# Substitutions in a minibinder against a rhodanese domain-containing protein

A phenylalanine, set on a helix amid charged side chains, marked the binding site on the target, a rhodanese domain-containing protein from Pseudomonadota.

Target sequence: MNPVDNAAPAAKTENLEISLASATELCRLGLGTMIDIRQSFEIEMKGAIPGTVHIPLSEVKLLLGHALTEDEQDVLDAGKPSDIDVREFFTTINRLHHAHDNILLCICNSGRRSLYAAQLLRSLGYAKALSVAGGFQAWKKQQQALQNA

Starting binder sequence: SEEEAEKARQEFETEELKDEMDVMVEYLLENKAKGKEAEKKAMEIVKKPLAQLKEQAKNLPQDMKDLIKELEEILEKPELDEKKLEDLLAKL

This is the structural model for those sequences.
């Protein structure tokens, strides 16, 4: 591959999405980790997706209401509230031990919030982060279809 | 730019609110179909997350706050109005 080809693709919204089927296969092969970014109440109401790691995106928003370390406060004082959301994801993802080599597959209810989460993870150096198109709704439809087959 | 970033953040927050409300409305519809006891329990379970969402939405446009109020009004009745829930879902 020549350097021009390597430099041509820019990260776009369409480059951030992966189908549920492909995401599931990556997880089955041990190449991806599916991260459920839904709020806890959504999981209580609609159920969990087996095999996912639950990391609610809203936990980052709560940093403004909790005591921050001096380093965390310095990031906030730099004037980017979205950077606080990114920091909480970063802290949690680092606990996964293999986040840099693993493909992080973000899933939410409809695929709307997980695009943002994938962008945040990529900005933190997780260059393979992706958003599962259709989210939990697609997963639920797939499970229903398997039951009816 | 700062203007583009703020606009994108507000659009994200709007989509987040709609996605979370979608889950609540679907949950209510599902439990109404299961019978009166499930309906009543679901109505109680939704109240706390909805109140939390309302606090998070204080700085969002009025049409978003109107969606929240619409669901609050549905929950004020002793029984769920399926038609109103379906109409609300269509707006989300």
């Amino acid at each position: 591959m020549n350097p021009v080809d390597n430099a041509a693709p820019a990260a776009k919204t369409e480059n951030l999405e992966i189908s549920l089927a492909s995401a599931t296969e990556l997880c089955r092969l041990g190449l991806g980790t599916m991260i459920d970014i839904r709020q806890s109440f959504e999981i209580e109401m609609k159920g969990a997706i087996p095999g996912t790691v639950h990391i609610p995106l809203s936990e980052v928003k709560l940093l403004l209401g909790h005591a921050l370390t001096e380093d965390e406060q310095d990031v906030l004082d730099a004037g980017k509230p979205s950077d606080i959301d990114v920091r909480e994801f970063f802290t949690t993802i680092n606990r996964l031990h293999h986040a840099h080599d693993n493909i992080l597959l973000c899933i939410c209810n409809s695929g709307r919030r997980s695009l943002y989460a994938a962008q945040l993870l990529r900005s933190l150096g997780y260059a393979k982060a992706l958003s599962v198109a259709g989210g939990f709704q697609a997963w639920k439809k797939q499970q229903q279809a398997l039951q009816n087959a | 730019s700062e203007e583009e970033a703020e606009k994108a953040r507000q659009e994200f927050e709007t989509e987040e609110l709609k996605d979370e409300m979608d889950v609540m409305v679907e949950y209510l519809l599902e439990n109404k179909a299961k019978g009166k006891e499930a309906e009543k329990k679901a109505m109680e379970i939704v109240k706390k997350p909805l109140a939390q969402l309302k606090e998070q939405a204080k700085n969002l446009p009025q049409d978003m706050k109107d969606l929240i109020k619409e669901l609050e009004e549905i929950l004020e009745k002793p029984e769920l109005d399926e038609k109103k829930l379906e109409d609300l879902l269509a707006k989300l």

All structures and binding effects were computed, not measured, and may be mistaken.

The 92-residue binder laid its first helix across the site, and both its first and second helices met target Phe41 and Met45. Each trial made substitutions in the running best binder, initially the starting design, and was compared with it.

## Trial 1: p.Glu20Gln + p.Asp87Glu

Binder Glu20, in helix 1, rested on target Phe41 and formed a salt bridge with Arg113, close to the like charge of Glu42. Binder Asp87, in helix 4, had no stable target contact. These substitutions, when placed in the running best, shifted predicted binding unfavorably.

Gln20 still met target Phe41 but lost the salt bridge, and Glu87 found no partner. The bridge may have outweighed any repulsion from target Glu42, although neither substitution was tested alone. Both were discarded.

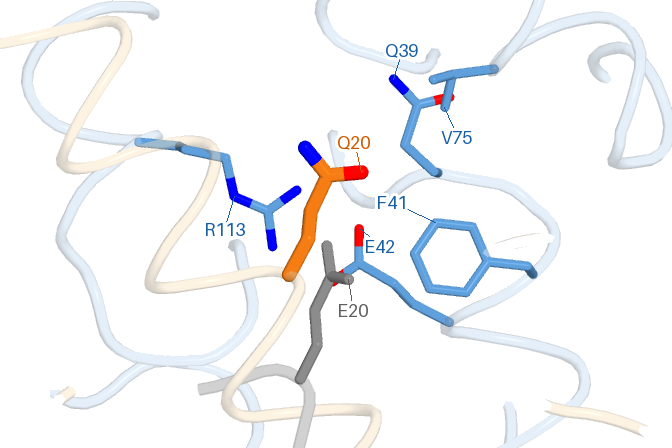
Binder p.Glu20Gln is shown with the old side chain in gray, the new in orange, and target residues including Phe41, Glu42 and Arg113 in blue. Throughout, dashed lines are the polar contacts of just the one model drawn; the text follows the consensus of the predictions, so the two can differ.

## Trial 2: p.Lys18Asp + p.Met24Thr

In helix 1, binder Lys18 grazed target Arg112, and binder Met24 lay against target Phe41. Predicted affinity following the two substitutions turned out about the same, and neither was kept.

In a shifted pose, Asp18 formed a salt bridge with target Arg112, while Thr24 hardly reached target Phe41. The new charge pair may have offset the lost hydrophobic packing.

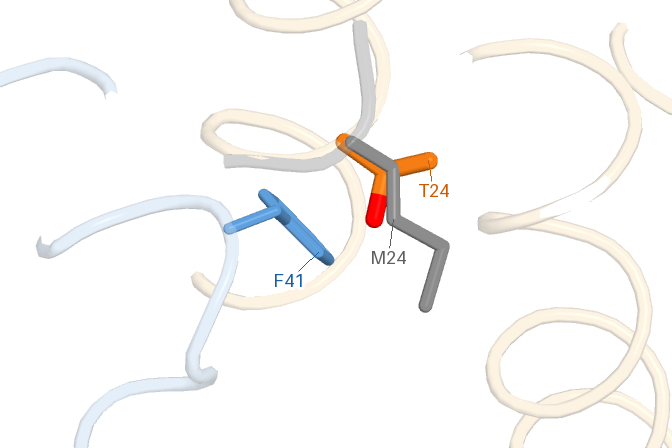
Binder p.Met24Thr is shown beside target Phe41, with the old binder laid onto the new pose.

## Trial 3: p.Glu15Ile

Binder Glu15, in helix 1, lay against target Arg112 without forming a salt bridge. In the prediction, p.Glu15Ile seemed to help binding, and the variant became the running best.

Ile15 kept that contact. Binder Asp19 and Asp22 gained salt bridges to target Arg112, and binder Glu16 reached target Leu57, although Asp19 lost its hydrogen bond to target Asn109. Isoleucine plausibly supported the arginine's aliphatic stem, presenting its charged tip to the aspartates.

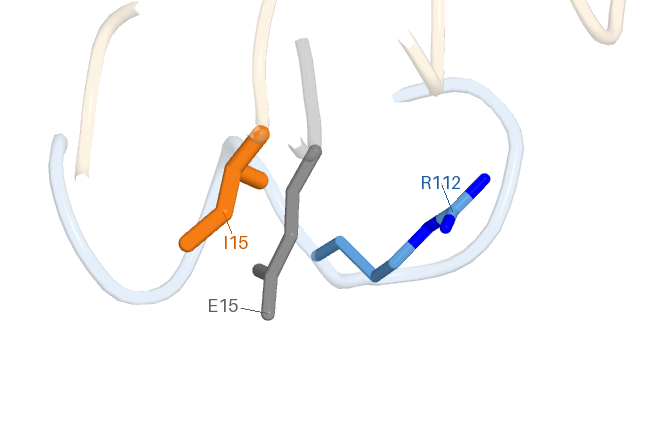
Binder p.Glu15Ile is shown beside target Arg112.

## Trial 4: p.Val23Arg

Binder Val23, in helix 1, sat among target Glu42, Lys46 and Asn109. Arginine, when placed there in the running best, shifted predicted binding very unfavorably and was rejected.

The variant could not be positioned reliably on the target, so its contacts were unknown. A long, charged side chain probably did not fit the space that valine had filled.

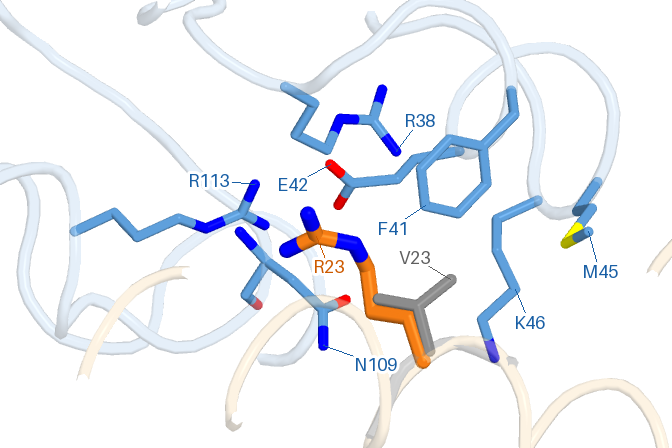
Binder p.Val23Arg is shown near target Glu42, Lys46 and Asn109, with the variant laid onto the earlier pose.

## Trial 5: p.Phe12Gln + p.Glu26Asp

Binder Phe12, early in helix 1, touched target Leu57 and Tyr116. Farther along, binder Glu26 formed a salt bridge with target Lys46 and a hydrogen bond with Gln137. Predicted affinity following these substitutions turned out higher, and both joined Ile15 in the running best.

Gln12 touched only target Tyr116, and Asp26 kept only the salt bridge. Binder Asp19 regained its hydrogen bond to target Asn109, and binder Glu20 reached target Gln39. Smaller flanking side chains may have let the middle of the helix settle, but neither substitution could be credited separately.

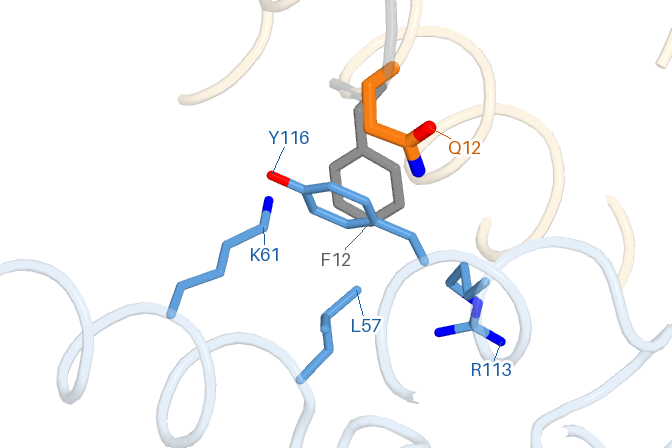
Binder p.Phe12Gln is shown with target Leu57, Lys61, Arg113 and Tyr116.

## Trial 6: p.Glu16Gln + p.Glu20Trp

Binder Glu16, in helix 1, lay against target Leu57 and Arg113 and paired with Lys61. Binder Glu20 touched target Gln39 and Phe41 and paired with Arg113. In the model, the substitutions seemed to hurt binding severely, and they were dropped.

Gln16 retained only target Arg113. Trp20 spread over target Gln39, Phe41, Glu42 and Val75 and hydrogen-bonded to Glu42. The broader packing apparently could not make up for losing both salt bridges.

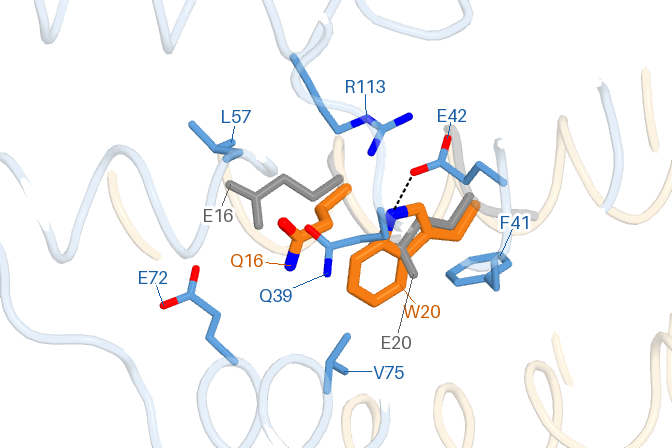
Binder p.Glu16Gln + p.Glu20Trp is shown with target Phe41, Glu42, Leu57 and Arg113, the old binder laid onto the new pose.

## Trial 7: p.Asp19Tyr

Binder Asp19, in helix 1, hydrogen-bonded to the target loop residues Asn109 and Ser110 and formed salt bridges with Arg112 and Arg113. Placed in the running best, p.Asp19Tyr shifted computed binding very unfavorably and was not kept.

The binder adopted a different pose, with Tyr19 hydrogen-bonded to target Glu42 and Asn109. A bulky neutral ring presumably could not replace a compact carboxylate held by loop donors and arginines.

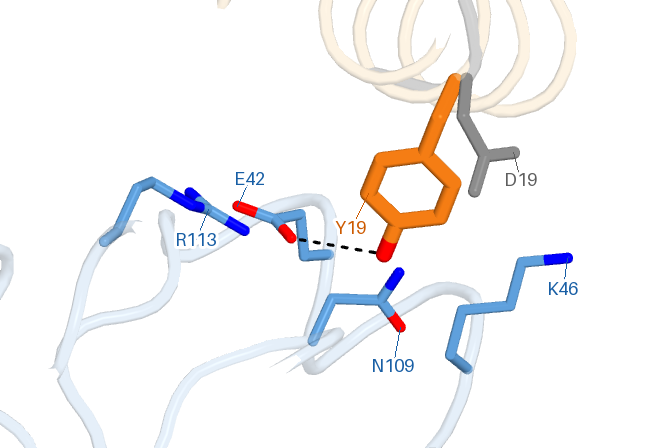
Binder p.Asp19Tyr is shown with target Glu42, Asn109 and Arg113, the old binder laid onto the new pose.

## Trial 8: p.Glu16Asp + p.Tyr27Leu

Binder Glu16 contacted target Leu57, Lys61 and Arg113, while binder Tyr27, late in helix 1, covered target Met45 and Lys46. Modelled affinity following the substitutions turned out far lower, and the running best stood.

Asp16 kept the salt bridge to target Lys61 but exchanged its other partners for Tyr116, and Leu27 added target Phe41. The pose shifted, separating binder Ile15 from target Arg112 and binder Glu20 from target Phe41. The shorter side chains may have drawn the helix out of position, though their separate effects were unresolved.

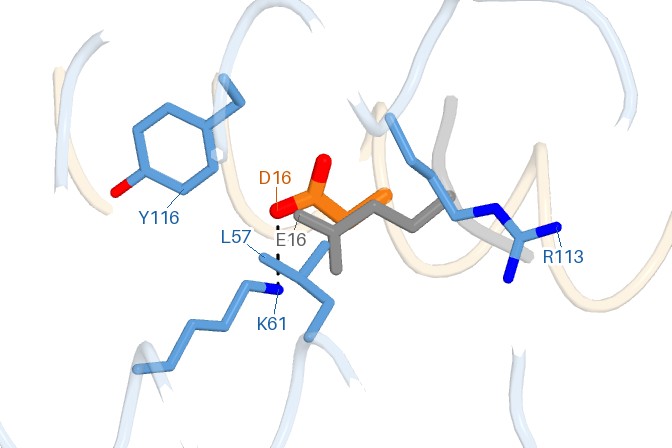
Binder p.Glu16Asp is shown with target Leu57, Lys61, Arg113 and Tyr116.

## Trial 9: p.Asp19Glu + p.Val23Asn

Binder Asp19 engaged target Asn109, Ser110, Arg112 and Arg113, and binder Val23 nestled against target Glu42, Lys46 and Asn109. By prediction, this pair seemed to hurt binding greatly, and it was set aside.

Glu19 kept the hydrogen bond to target Ser110 but lost the one to Asn109 and both salt bridges. Asn23 hydrogen-bonded to target Glu42 and Lys46. An extra methylene probably misplaced the carboxylate at position 19, although Asn23 may have shared the cost.

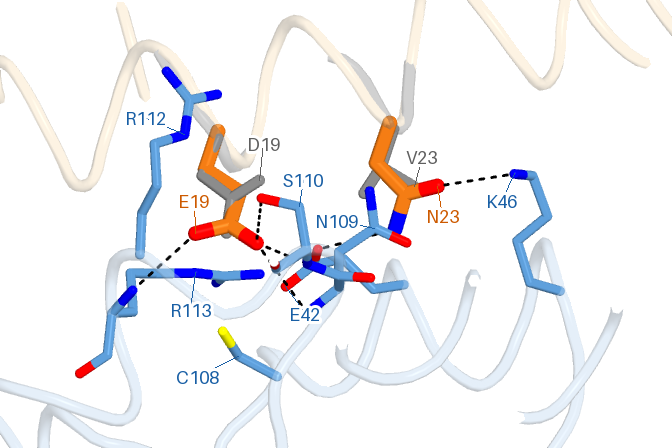
Binder p.Asp19Glu + p.Val23Asn is shown with target Glu42, Lys46, Asn109, Ser110, Arg112 and Arg113.

## Trial 10: p.Glu16Leu

Binder Glu16 combined a salt bridge to target Lys61 with packing against Leu57 and Arg113. Leucine, when placed there, shifted predicted binding unfavorably and was not retained.

Leu16 touched target Arg113 and Tyr116, while binder Glu13 took over the pairing with target Lys61. That replacement apparently fell short, suggesting that the acid was better placed at position 16.

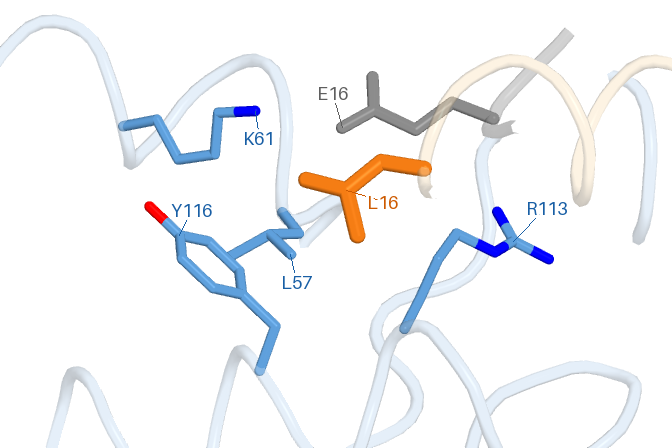
Binder p.Glu16Leu is shown with target Leu57, Lys61, Arg113 and Tyr116.

## Trial 11: p.Ile45Phe

Binder Ile45, in helix 2, leaned on target Met45. Computed affinity following p.Ile45Phe turned out essentially unchanged, so isoleucine stayed.

The new ring touched target Glu44 as well as Met45. This position seemed to have room for extra bulk but little use for it.

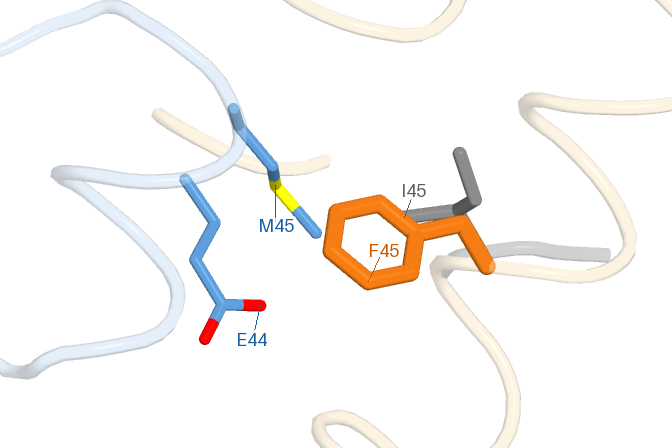
Binder p.Ile45Phe is shown beside target Glu44 and Met45.

## Trial 12: p.Val23Lys + p.Asp26Tyr

Binder Val23 sat against target Glu42, Lys46 and Asn109, and binder Asp26 paired with the same lysine. As modelled, the substitutions seemed to hurt binding badly, and both were rejected.

In a different pose, Lys23 lay near the like charge of target Arg112, and Tyr26 met target Phe41 and Met45. As with arginine, a long cation probably fitted poorly at position 23, but the lost salt bridge at position 26 could also have mattered.

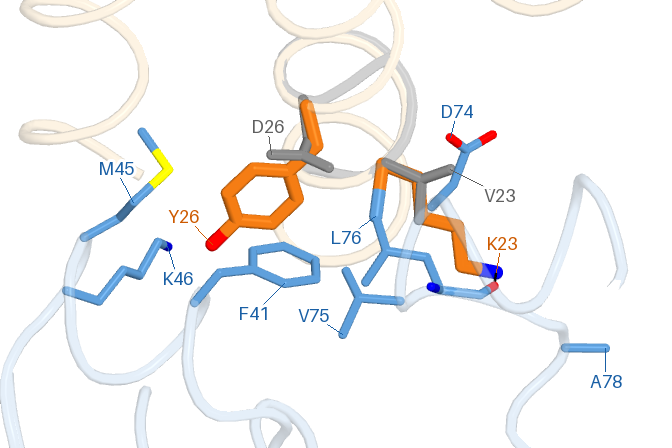
Binder p.Val23Lys + p.Asp26Tyr is shown with target Phe41, Met45 and Lys46, the old binder laid onto the new pose.

## Trial 13: p.Gln12Leu + p.Gln56Leu

Binder Gln12 rested on target Tyr116, and binder Gln56, in helix 2, brushed target Gln39. The two leucines, when placed in the running best, shifted predicted binding unfavorably and were discarded.

Leu12 still met target Tyr116, and Leu56 had no lasting contact. These small differences did not explain the result.

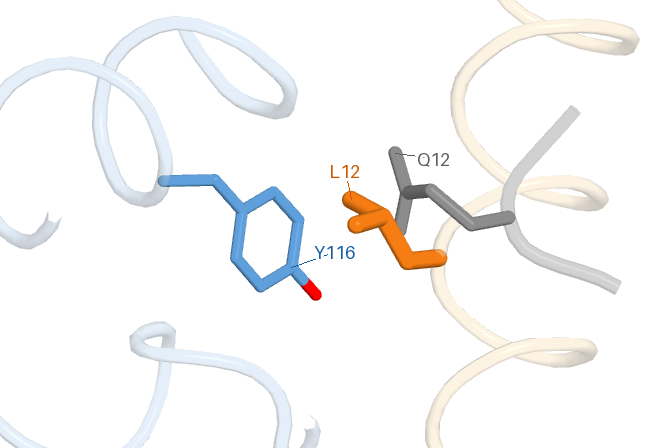
Binder p.Gln12Leu is shown beside target Tyr116.

## Trial 14: p.Ile45Lys

Binder Ile45 made a hydrophobic contact with target Met45. Predicted affinity following p.Ile45Lys turned out much the same, and the running best was retained.

Lys45 only skimmed target Glu44 and Met45. Together with the phenylalanine variant, this suggested that packing from this position contributed little.

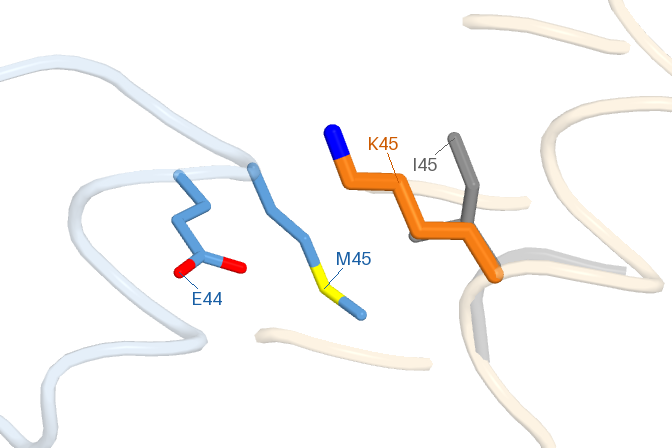
Binder p.Ile45Lys is shown beside target Glu44 and Met45.

## Trial 15: p.Glu13Met + p.Gln52Tyr

Neither binder Glu13, in helix 1, nor Gln52, in helix 2, touched the target consistently. The substitutions seemed neutral for predicted binding and were not carried forward.

Met13 grazed target Lys61, and Tyr52 reached target Ala78 and Gly79. These peripheral contacts probably buried too little surface to matter.

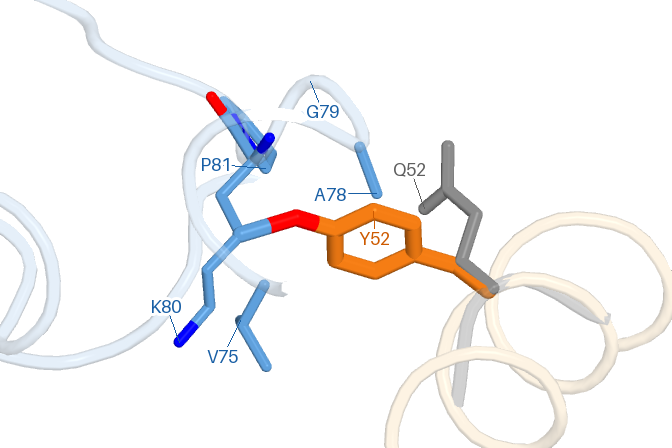
Binder p.Gln52Tyr is shown near target Ala78 and Gly79, with the old binder laid onto the new pose.

## Trial 16: p.Val23Thr + p.Leu92Tyr

Binder Val23 touched target Glu42, Lys46 and Asn109, while the binder's terminal Leu92 made a backbone hydrogen bond with target Arg112. The substitutions, when placed in the running best, left predicted binding about where it was and were not adopted.

Thr23 hydrogen-bonded to target Glu42 and Asn109, and Tyr92 preserved the backbone bond. Threonine likely fitted because it shares valine's small, branched shape, with its new bonds perhaps just repaying the cost of removing water from the hydroxyl.

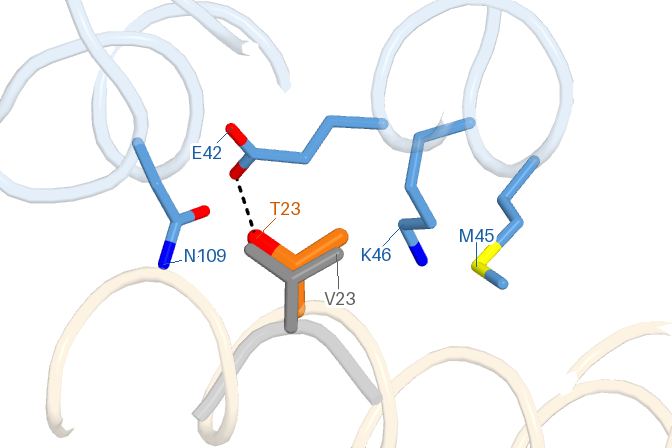
Binder p.Val23Thr is shown with target Glu42, Met45, Lys46 and Asn109.

## Trial 17: p.Glu20Arg

Binder Glu20 touched target Gln39 and Phe41 and paired with Arg113, near Glu42. Predicted affinity following the charge reversal turned out far lower, and glutamate stayed.

Arg20 still touched target Phe41 but formed its salt bridge with target Asp71. As with the glutamine and tryptophan variants, losing the pairing with target Arg113 was a likely cost.

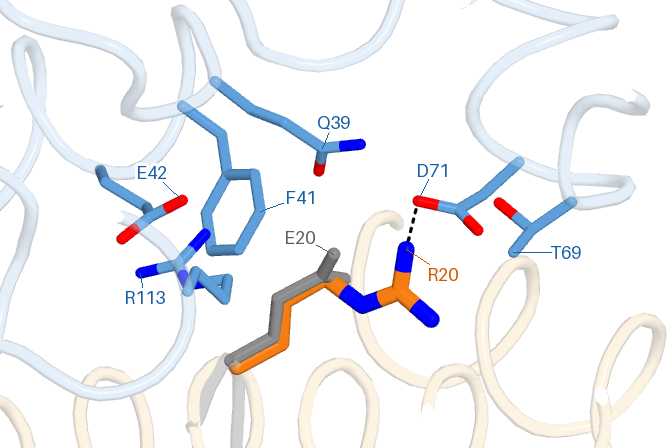
Binder p.Glu20Arg is shown with target Phe41, Asp71 and Arg113, the old binder laid onto the new pose.

## Final design: p.Phe12Gln + p.Glu15Ile + p.Glu26Asp

The best design overall was the one from trial 5. Its predicted binding was far better than that of the start, and its interface was modelled with confidence.

Final binder sequence: SEEEAEKARQEQETIELKDEMDVMVDYLLENKAKGKEAEKKAMEIVKKPLAQLKEQAKNLPQDMKDLIKELEEILEKPELDEKKLEDLLAKL

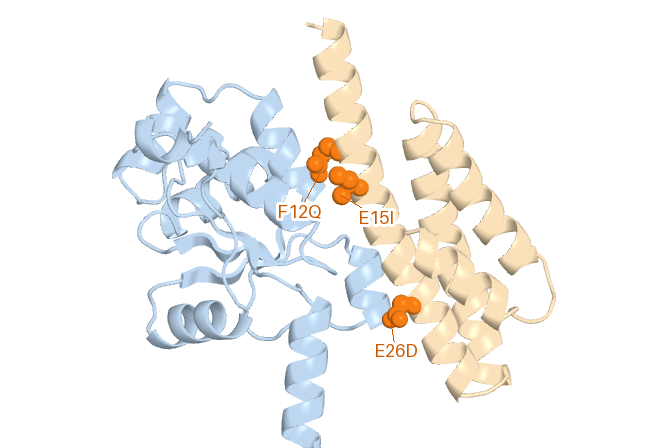
The final complex is shown with the target in pale blue, the binder in pale orange, and the side chains of p.Phe12Gln + p.Glu15Ile + p.Glu26Asp as orange spheres.

## What the predictions favored

The predictions favored a helix with precisely placed acids. Binder Asp19 engaged target Asn109, Ser110, Arg112 and Arg113, flanked by binder Glu16 against target Lys61 and binder Glu20 against target Arg113. Every variant that altered one of these three acids fared worse, including paired substitutions that preserved charge. Binder Asp22 added a salt bridge to target Arg112, as did binder Asp26 and Glu30 to target Lys46.

Among the acids, the models preferred isoleucine to glutamate at binder position 15, against target Arg112, and a small branched residue, valine or threonine, at position 23. Binder Gln12 and Asp26 were favored as a pair. Binder Met24, Tyr27, Val46 and Pro49 supplied hydrophobic cover for target Phe41 and Met45, while binder position 45 tolerated varied chemistry.

The predictions argued against long cations at position 23, against resizing, neutralizing or reversing the central acids, and against trading their salt bridges for bulk. Extra contacts at the rim brought no clear predicted gain.